Researcher: Which surface of the target does this binder cover?

Modeller: Mostly a helical one. Leucines supply much of the greasy area, arginines and histidines add positive charge and polarity along one side, and a short loop carries an arginine beside a glutamate. The target is a STAS domain-containing protein from Geobacter, and the binder is an antibody Fv, with one heavy and one light variable domain. The structures and effects we discuss are all computed: plausible predictions from a structural model, not measurements.

Researcher: These are the sequences, numbered sequentially along each chain.
Target: MPEHADTTARIALSGNWSICCVTDRLSELTTHLGSLLAGREADASTSREICVRDVESIDASGCQLLAVFLRHLRRHGFAPTIVNQPEHVRSSMAMLGFDAELEGTGV
Starting binder, heavy and light: VH: EVQLVESGGGLVQPGGSLRLSCAASGFTSSTFEMHWVRQAPGKGLEWVAYILGNGVLISYADSVKGRFTISADTSKNTAYLQMNSLRAEDTAVYYCAREDLTGLLGWGFAYWGQGTLVTVSS VL: DIQMTQSPSSLSASVGDRVTITCRASQSIFFYTAWYQQKPGKAPKLLIYSASSLQSGVPSRFSGSGSGTDFTLTISSLQPEDFATYYCQQDDSLRRTFGQGTKVEIK

In silico complex, binder last:
């Protein structure tokens, strides 16, 4: 069975993504990035699912932080995709002008 | 204390080769990555190459692709630039540079070495 | 590659003057721009990242603005130590590109 399964390629984000809590979220994202970079192997899949199902709340600071994280992943050759978006996440990102970042392209 | 130190520059004839080193110290990140940026005398800055880890991701400027090879020994926190088939237009001060990866909002080259001069001349 | 067109190529100013340097990207790079100062014989020094964020240890007379394609570095009151060459840089893609530089000289 010589296939690469992508089941470990999902990153789950959760909790409060408002200004009050972005420092903790930044620390968590930094840990995720470090793990991805340290575990990266040549010829491994670059697809990464970013699951936001359990994001409780999000404001402009949280949207910016998420957008920066996605951009950083793309700069390092990953192909991130946001999955399982609650309506409040989708509407906040769109209202604040980050909907292009949710689709994985800035063009 | 964060430091980047380049070495290996010198005078070389066209068609020759040189190997540059960039030793990094004082960084707390477990992730190794490095950029090379060069500056021809009296000219602007030109990005040259990038490496992640021991070569998991590598990128080159078009002007050096096929002639330069970036590599790293992450156990020594050192990146290398092997420069082959050198041309007069490769004459420059070569810097290594690195972003501050402890903050996702800290983009840009926050850390630079002192530079090492490469002169390609007959 | 994303081209960064910087202007002017040089300017003369007096101590105390307000100095403005502009940079235009060949495509939208959102806020992914950095500005550097370089003095003769020295490595570049990061001043501004993410278009408007001041790097630690940089005097508050330096500021950056802009998004999309048009970016500006401003020195609110030029000091004797500010005579240097300034470069903008796009930081949107892994393959970074710099503006051609602006030399700021004493009048």
């Amino acid at each position: 069975m010589p296939e690469h399964a992508d089941t470990t390629a999902r990153i789950a984000l959760s909790g409060n993504w408002s200004i009050c809590c972005v420092t903790d979220r930044l620390s968590e994202l930094t840990t995720h990035l470090g793990s991805l970079l340290a575990g990266r192997e040549a010829d491994a899949s670059t697809s990464r699912e970013i699951c936001v199902r359990d994001v409780e709340s999000i404001d402009a600071s949280g949207c910016q932080l998420l957008a920066v994280f996605l951009r950083h992943l793309r700069r390092h050759g990953f192909a991130p995709t946001i999955v399982n978006q609650p309506e409040h996440v989708r509407s906040s990102m769109a209202m604040l002008g980050f909907d292009a970042e949710l689709e994985g392209t800035g063009v | 204390e964060v430091q980047l130190v380049e070495s290996g520059g010198g005078l070389v004839q066209p068609g020759g080769s040189l190997r540059l080193s960039c030793a990094a110290s004082g960084f707390t990140s477990s992730t190794f990555e490095m950029h090379w940026v060069r500056q021809a005398p009296g000219k602007g800055l030109e990005w040259v190459a990038y490496i992640l880890g021991n070569g998991v991701l590598i990128s080159y400027a078009d002007s050096v692709k096929g002639r330069f090879t970036i590599s790293a020994d992450t156990s020594k926190n050192t990146a290398y630039l092997q420069m082959n088939s050198l041309r007069a237009e490769d004459t420059a001060v070569y810097y290594c540079a690195r972003e501050d990866l402890t903050g996702l909002l800290g983009w840009g080259f926050a850390y630079w070495g002192q530079g090492t001069l490469v002169t390609v001349s007959s | 590659d994303i081209q960064m067109t910087q202007s002017p190529s040089s300017l003369s100013a007096s101590v105390g003057d307000r100095v403005t340097i502009t940079c235009r990207a060949s495509q939208s790079i959102f806020f992914y721009t950095a500005w550097y100062q370089q003095k003769p014989g020295k490595a570049p020094k990061l001043l501004i990242y993410s278009a408007s964020s001041l790097q630690s240890g940089v005097p508050s007379r330096f500021s950056g603005s802009g998004s999309g394609t048009d970016f500006t570095l401003t020195i609110s009151s030029l000091q004797p130590e500010d005579f240097a060459t300034y470069y903008c840089q796009q930081d949107d893609s892994l393959r970074r590109t710099f503006g051609q530089g602006t030399k700021v000289e004493i009048k």

Modeller: On the target, the leucines include L26, L29, L33 and L37, the charged and polar side includes R71, H72 and R75, and the loop holds R40 and E41. The starting binder has no confidently predicted placement here, so it is the first baseline but offers no reliable contacts.

Researcher: Round one is a heavy-chain replacement, V to A at position 56, in the second binding loop. Does it damage binding?

Modeller: It doesn't; predicted binding improves, and A56 joins the baseline. A56 now rests against the target's R40 and E41. With no trustworthy earlier contacts for V56, the reason stays open, though a smaller side chain may be easier to fit beside that loop.

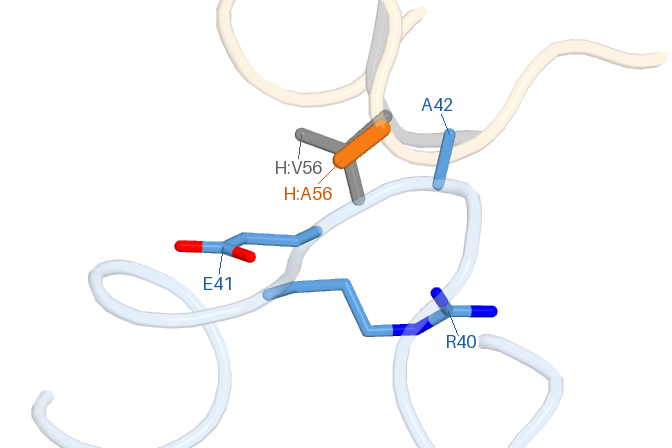
Heavy V to A at position 56, with the old side chain in gray, the new one in orange and target residues R40, E41 and A42 in blue. The close-ups each come from a single predicted structure, whose polar contacts are dashed; the text goes by what most predictions agree on, which may be fewer bonds.

Researcher: Round two changes heavy T to F at position 31, in the first loop. What is the impact on binding strength?

Modeller: Predicted binding strength increases, so F31 is carried forward. T31 used its side chain to hydrogen-bond to the backbone of the target's G34 and also touched L37. F31 gives up that bond but lies against G34, L37 and A38. The likely reason is that a large aromatic ring suits this mostly apolar patch.

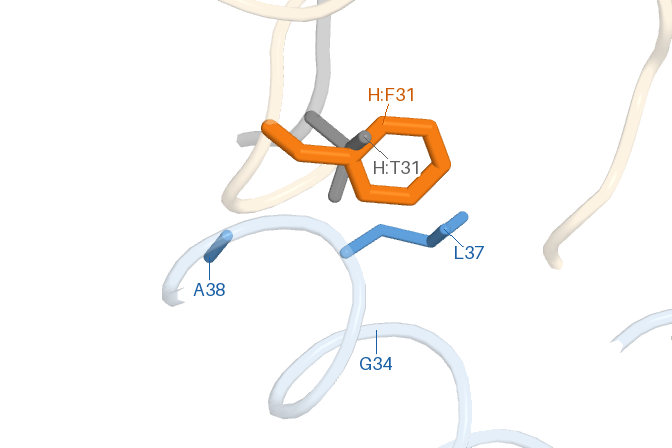
Heavy T to F at position 31, beside target residues G34, L37 and A38.

Researcher: Round three is heavy L to V at position 52, in the second loop. Does the variant bind less well than the baseline?

Modeller: Yes, far less well by prediction, and L52 stays. In the baseline, L52 sits against the target's L37 and R40. With V52, the model no longer finds a confident placement for the binder. Valine is also greasy but shorter, so lost reach is a plausible cause.

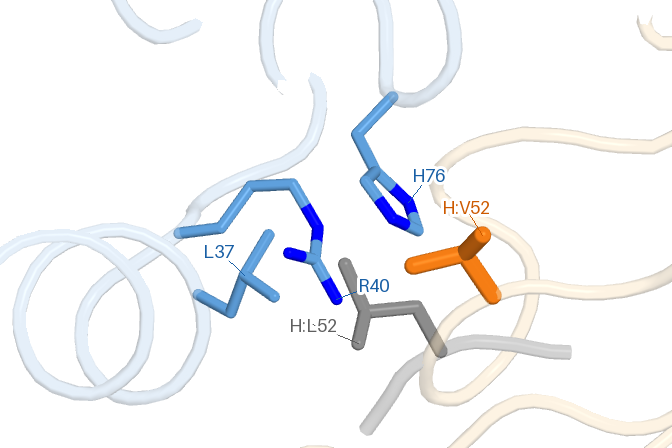
Heavy L to V at position 52, with target residues L37, R40 and H76.

Researcher: Round four returns to heavy position 31, F to D. How does predicted affinity change?

Modeller: Predicted affinity falls sharply, and the baseline keeps F31. That ring covers the target's G34, L37 and A38, whereas D31 leaves no confident placement at all. A negative charge is probably a poor match for so apolar a patch.

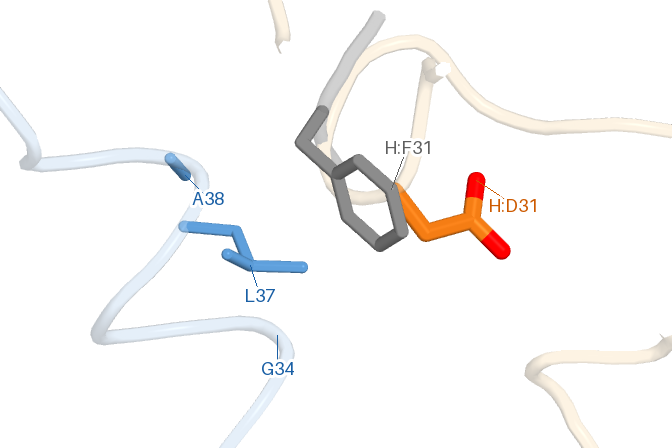
Heavy F to D at position 31, with target residues G34, L37 and A38.

Researcher: Round five combines three replacements: heavy G to N at position 103 and W to L at position 107, both in the third loop, and light F to L at position 31, in the first loop. Is the set worth keeping for binding?

Modeller: Not especially; predicted binding barely changes, and the baseline stays as it was. Heavy W107 lies across the target's V68, R71, H72 and R75 and hydrogen-bonds to H72, while L107 keeps only a packing contact with H72. Light F31 covers Q64 and V68, but L31 just grazes Q64. Heavy position 103 makes slight contact either way, with L26 and T30. A new contact from light F30 to the target's F98 may offset some of the loss, but the set can't be divided into separate effects.

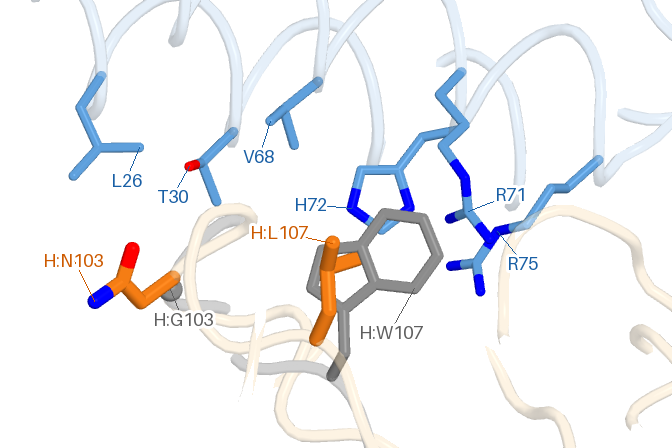
Heavy W to L at position 107 and G to N at position 103, near target residues L26, T30, V68, R71, H72 and R75.

Researcher: Round six takes light F31 alone, to G. Could that boost binding?

Modeller: No, it likely reduces binding, and F31 remains. G31 has no steady contact with the target, so the cover over Q64 and V68 is gone. Heavy W107 also loses its contact with R75. Light D91 trades a backbone hydrogen bond to R75 for a salt bridge, which evidently doesn't compensate in the prediction. Glycine has no side chain to fill the space, which probably explains much of the drop.

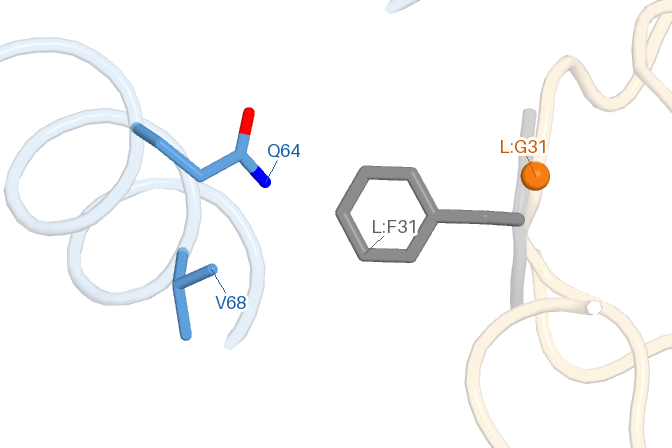
Light F to G at position 31, with target residues Q64 and V68.

Researcher: Round seven is heavy L to N at position 52. Does it damage binding?

Modeller: It does; predicted binding suffers badly, and L52 stays again. N52 loses the target's L37 and keeps only a faint touch on R40. Light D91 gains a salt bridge with R75, but the prediction is still much poorer. Asparagine's polar side chain is probably a weak partner for L37.

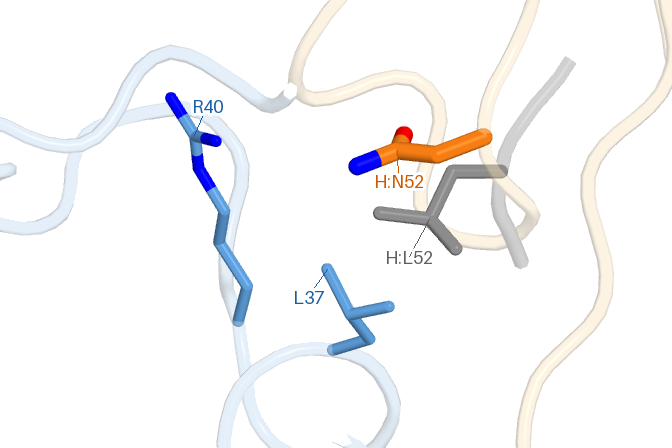
Heavy L to N at position 52, with target residues L37 and R40.

Researcher: Round eight pairs heavy G to N at position 103 with light Y to L at position 32, in the first light loop. What is the impact on binding strength?

Modeller: Predicted binding strength increases, and both replacements enter the baseline. Light L32 still sits against the target's R71, as Y32 did, and heavy N103 only brushes L26. The clearer change is next door: light F30 now reaches A67, R71 and F98. Heavy E33 loses a hydrogen bond to H76. A less bulky residue at light 32 may let F30 settle closer, but the two replacements haven't been tested apart.

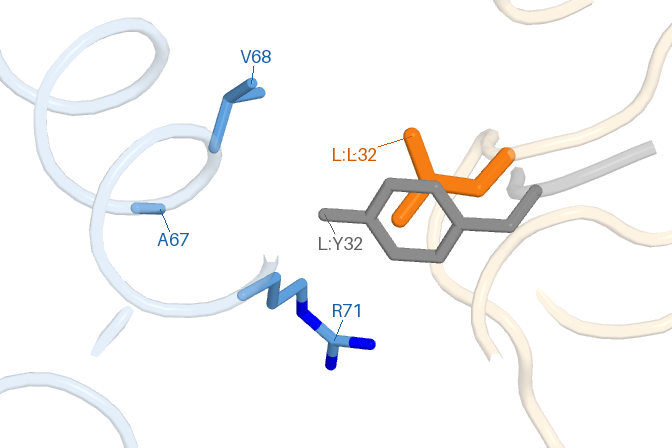
Light Y to L at position 32, with target residues A67, V68 and R71.

Researcher: Round nine changes two neighbours in the third heavy loop, L to S at position 104 and L to W at position 105. Does this variant bind less well than the baseline?

Modeller: Yes, far less well by prediction, so both leucines stay. L104 is buried among the target's L26, L29, L33, F69 and H72, with a backbone hydrogen bond to H72. S104 makes only glancing contacts. W105 takes over most of that surface and adds a hydrogen bond to T30, but the whole binder shifts, and heavy L52 loses L37. Since W105 touches so much, the contacts alone don't account for the size of the drop.

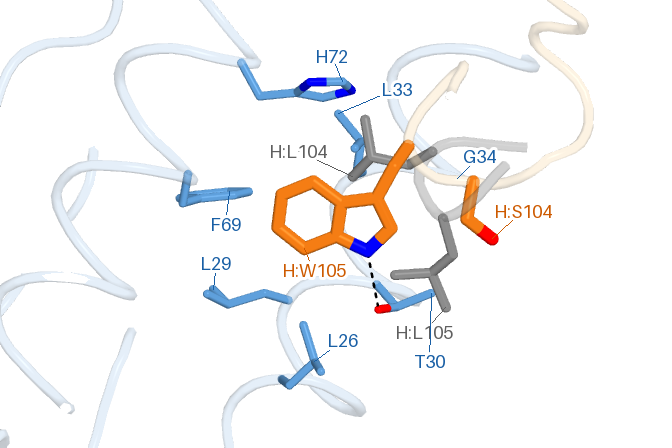
Heavy L to W at position 105 and L to S at position 104, with the old binder laid onto the new pose, near target residues L26, L29, T30, L33, G34, F69 and H72.

Researcher: Round ten pairs heavy F to T at position 31 with heavy L to E at position 104. How does predicted affinity change?

Modeller: Predicted affinity falls, and neither is kept. T31 regains the side-chain hydrogen bond to the backbone of G34 and touches L37, but loses the packing on G34 and A38. E104 keeps only L26, although heavy L105 moves onto L29, F69 and H72. A charged side chain probably fits poorly among those leucines, but the round can't separate its effect from that of T31.

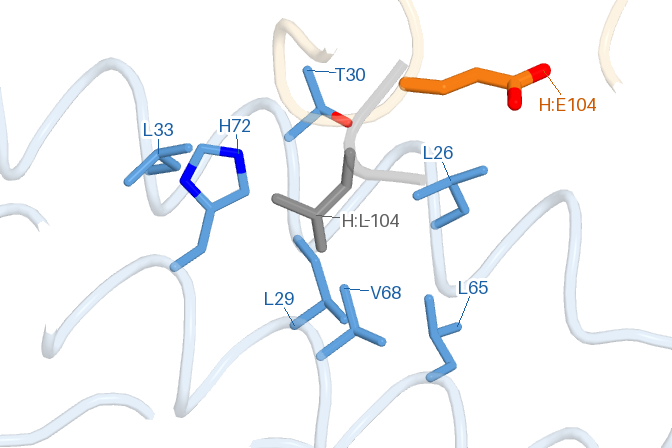
Heavy L to E at position 104, with target residues L26, L29, T30, L33, L65, V68 and H72.

Researcher: Round eleven makes three replacements in the third heavy loop: T to S at position 102, L to I at position 104 and G to L at position 106. Is the set worth keeping?

Modeller: Yes, predicted binding improves with it, and all three join the baseline. I104 keeps every contact L104 had and adds T30, L65 and V68, plus a second backbone hydrogen bond, to T30. N103 now rests on L26. S102 barely meets T30, as T102 did, and L106 has no steady contact, like G106 before it. The contacts point towards I104, whose greasy side chain suits the pocket, but the gain belongs to the set.

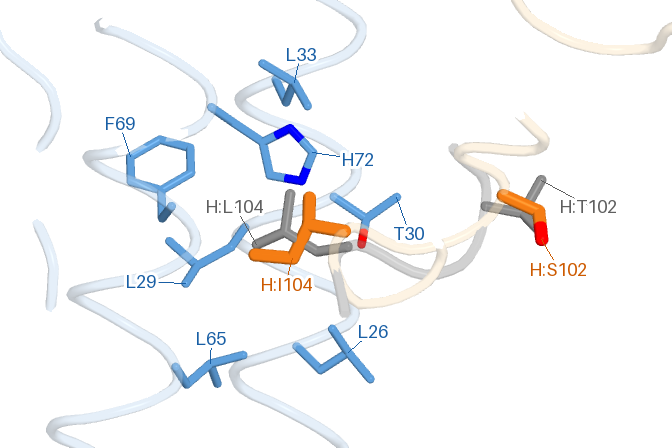
Heavy L to I at position 104 and T to S at position 102, with target residues L26, L29, T30, L33, L65, F69 and H72.

Researcher: Round twelve pairs heavy A to R at position 56 with light R to Q at position 96, in the third light loop. Could it boost binding?

Modeller: No, it likely reduces binding, and the baseline is unchanged. R56 gains side-chain hydrogen bonds to the backbone of the target's L36, L37 and G39, yet A56's contact with R40 goes, as does L52's. Light R96 lies against R75 despite their like charges; Q96 hardly reaches it. One possible factor is the extra positive charge brought near R40, though the pair leaves this unresolved.

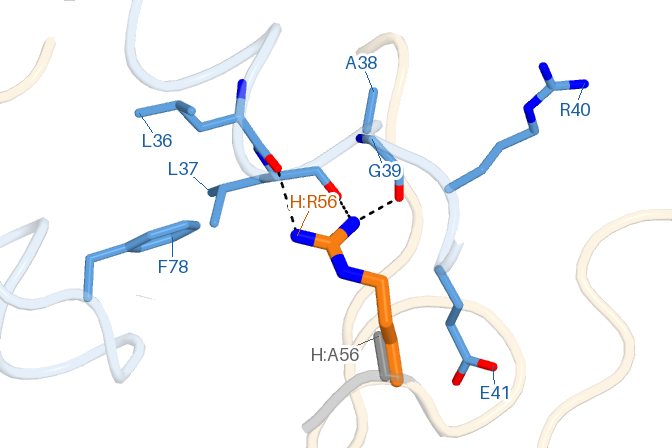
Heavy A to R at position 56, with target residues L36, L37, A38, G39, R40, E41 and F78.

Researcher: Round thirteen is light L to F at position 94, also in the third light loop. Does it damage binding?

Modeller: It does; predicted binding suffers, and L94 stays. Both side chains rest on the target's R75, so the local contact hardly differs. The losses are elsewhere: heavy N103 leaves L26, and I104 drops its backbone hydrogen bond to T30. Phenylalanine's extra bulk may disturb the fit, but the contacts don't show how.

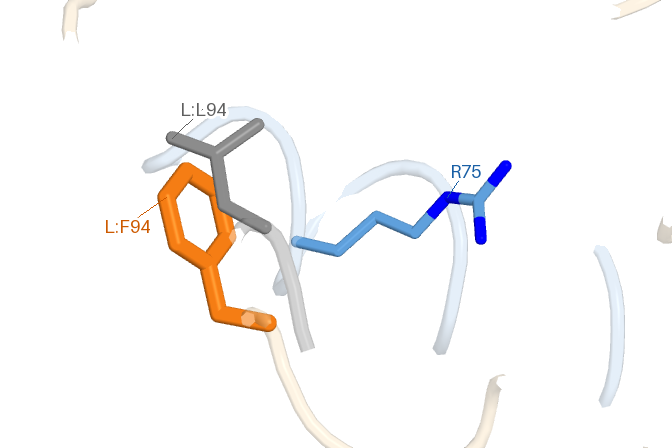
Light L to F at position 94, with target residue R75.

Researcher: Round fourteen pairs heavy A to D at position 56 with heavy E to D at position 99, in the third loop. What is the impact on binding strength?

Modeller: Predicted binding strength decreases, and neither is adopted. D56 touches R40 and E41 just as A56 did. E99 forms a salt bridge with the target's R75, while D99 has no steady contact. Aspartate carries the same charge on a shorter side chain, so lost reach is a likely contributor, though D56 can't be ruled out.

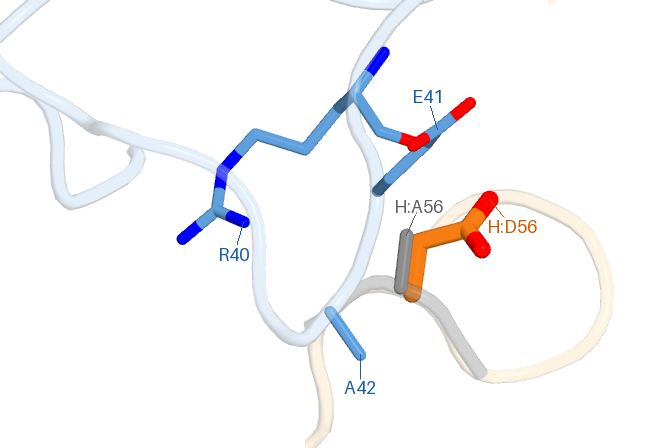
Heavy A to D at position 56, with target residues R40, E41 and A42.

Researcher: Round fifteen is light F to I at position 30. Does the variant bind less well than the baseline?

Modeller: Yes, less well by prediction, so F30 stays. F30 spans the target's A67, R71 and E101, while I30 keeps only R71. The smaller, non-aromatic side chain probably covers too little here.

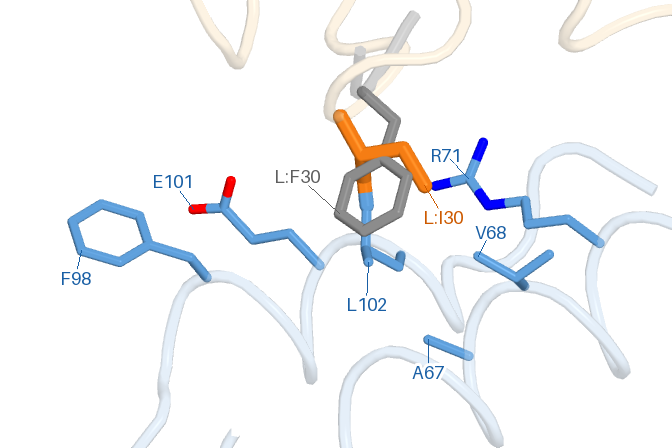
Light F to I at position 30, with target residues A67, V68, R71, F98, E101 and L102.

Researcher: Which design is best overall?

Modeller: The one from round eleven, predicted to bind far better than the start. It carries F31, A56, S102, N103, I104 and L106 in the heavy chain and L32 in the light.
Final binder, heavy and light: VH: EVQLVESGGGLVQPGGSLRLSCAASGFTSSFFEMHWVRQAPGKGLEWVAYILGNGALISYADSVKGRFTISADTSKNTAYLQMNSLRAEDTAVYYCAREDLSNILLWGFAYWGQGTLVTVSS VL: DIQMTQSPSSLSASVGDRVTITCRASQSIFFLTAWYQQKPGKAPKLLIYSASSLQSGVPSRFSGSGSGTDFTLTISSLQPEDFATYYCQQDDSLRRTFGQGTKVEIK

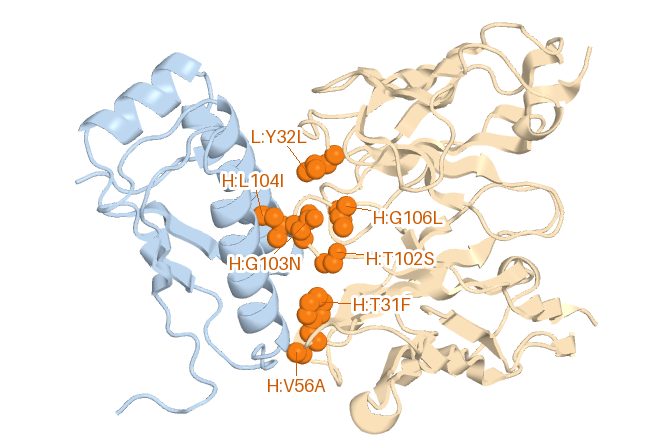
The whole final complex, target in pale blue and binder in pale orange, with the side chains that differ from the start as orange spheres.

Researcher: What does this target want from a binder?

Modeller: At its centre, the predictions favor a greasy side chain at heavy 104, set among L26, L29, L33, L65 and F69. Isoleucine and leucine both serve there, while serine and glutamate appear only in weaker combinations. Heavy 52 wants leucine itself, against L37 and R40, since valine and asparagine both fare far worse. Heavy 31 favors phenylalanine over threonine, and aspartate should be avoided.

At heavy 56, by R40 and E41, small alanine is favored over valine; arginine and aspartate sit in weaker pairs, so the case against them is less certain. Along the light chain, keep phenylalanine at 30, leucine at 94, and a side chain with some bulk at 31, where glycine loses out. Leucine at light 32 looks suitable, though it was only tested alongside N103. For R75, glutamate at heavy 99 supplies a well-matched charge, and shortening it is a risk, if not an isolated one. Above all, avoid putting charge into the leucine-lined surface, and don't judge a replacement by its number of contacts alone.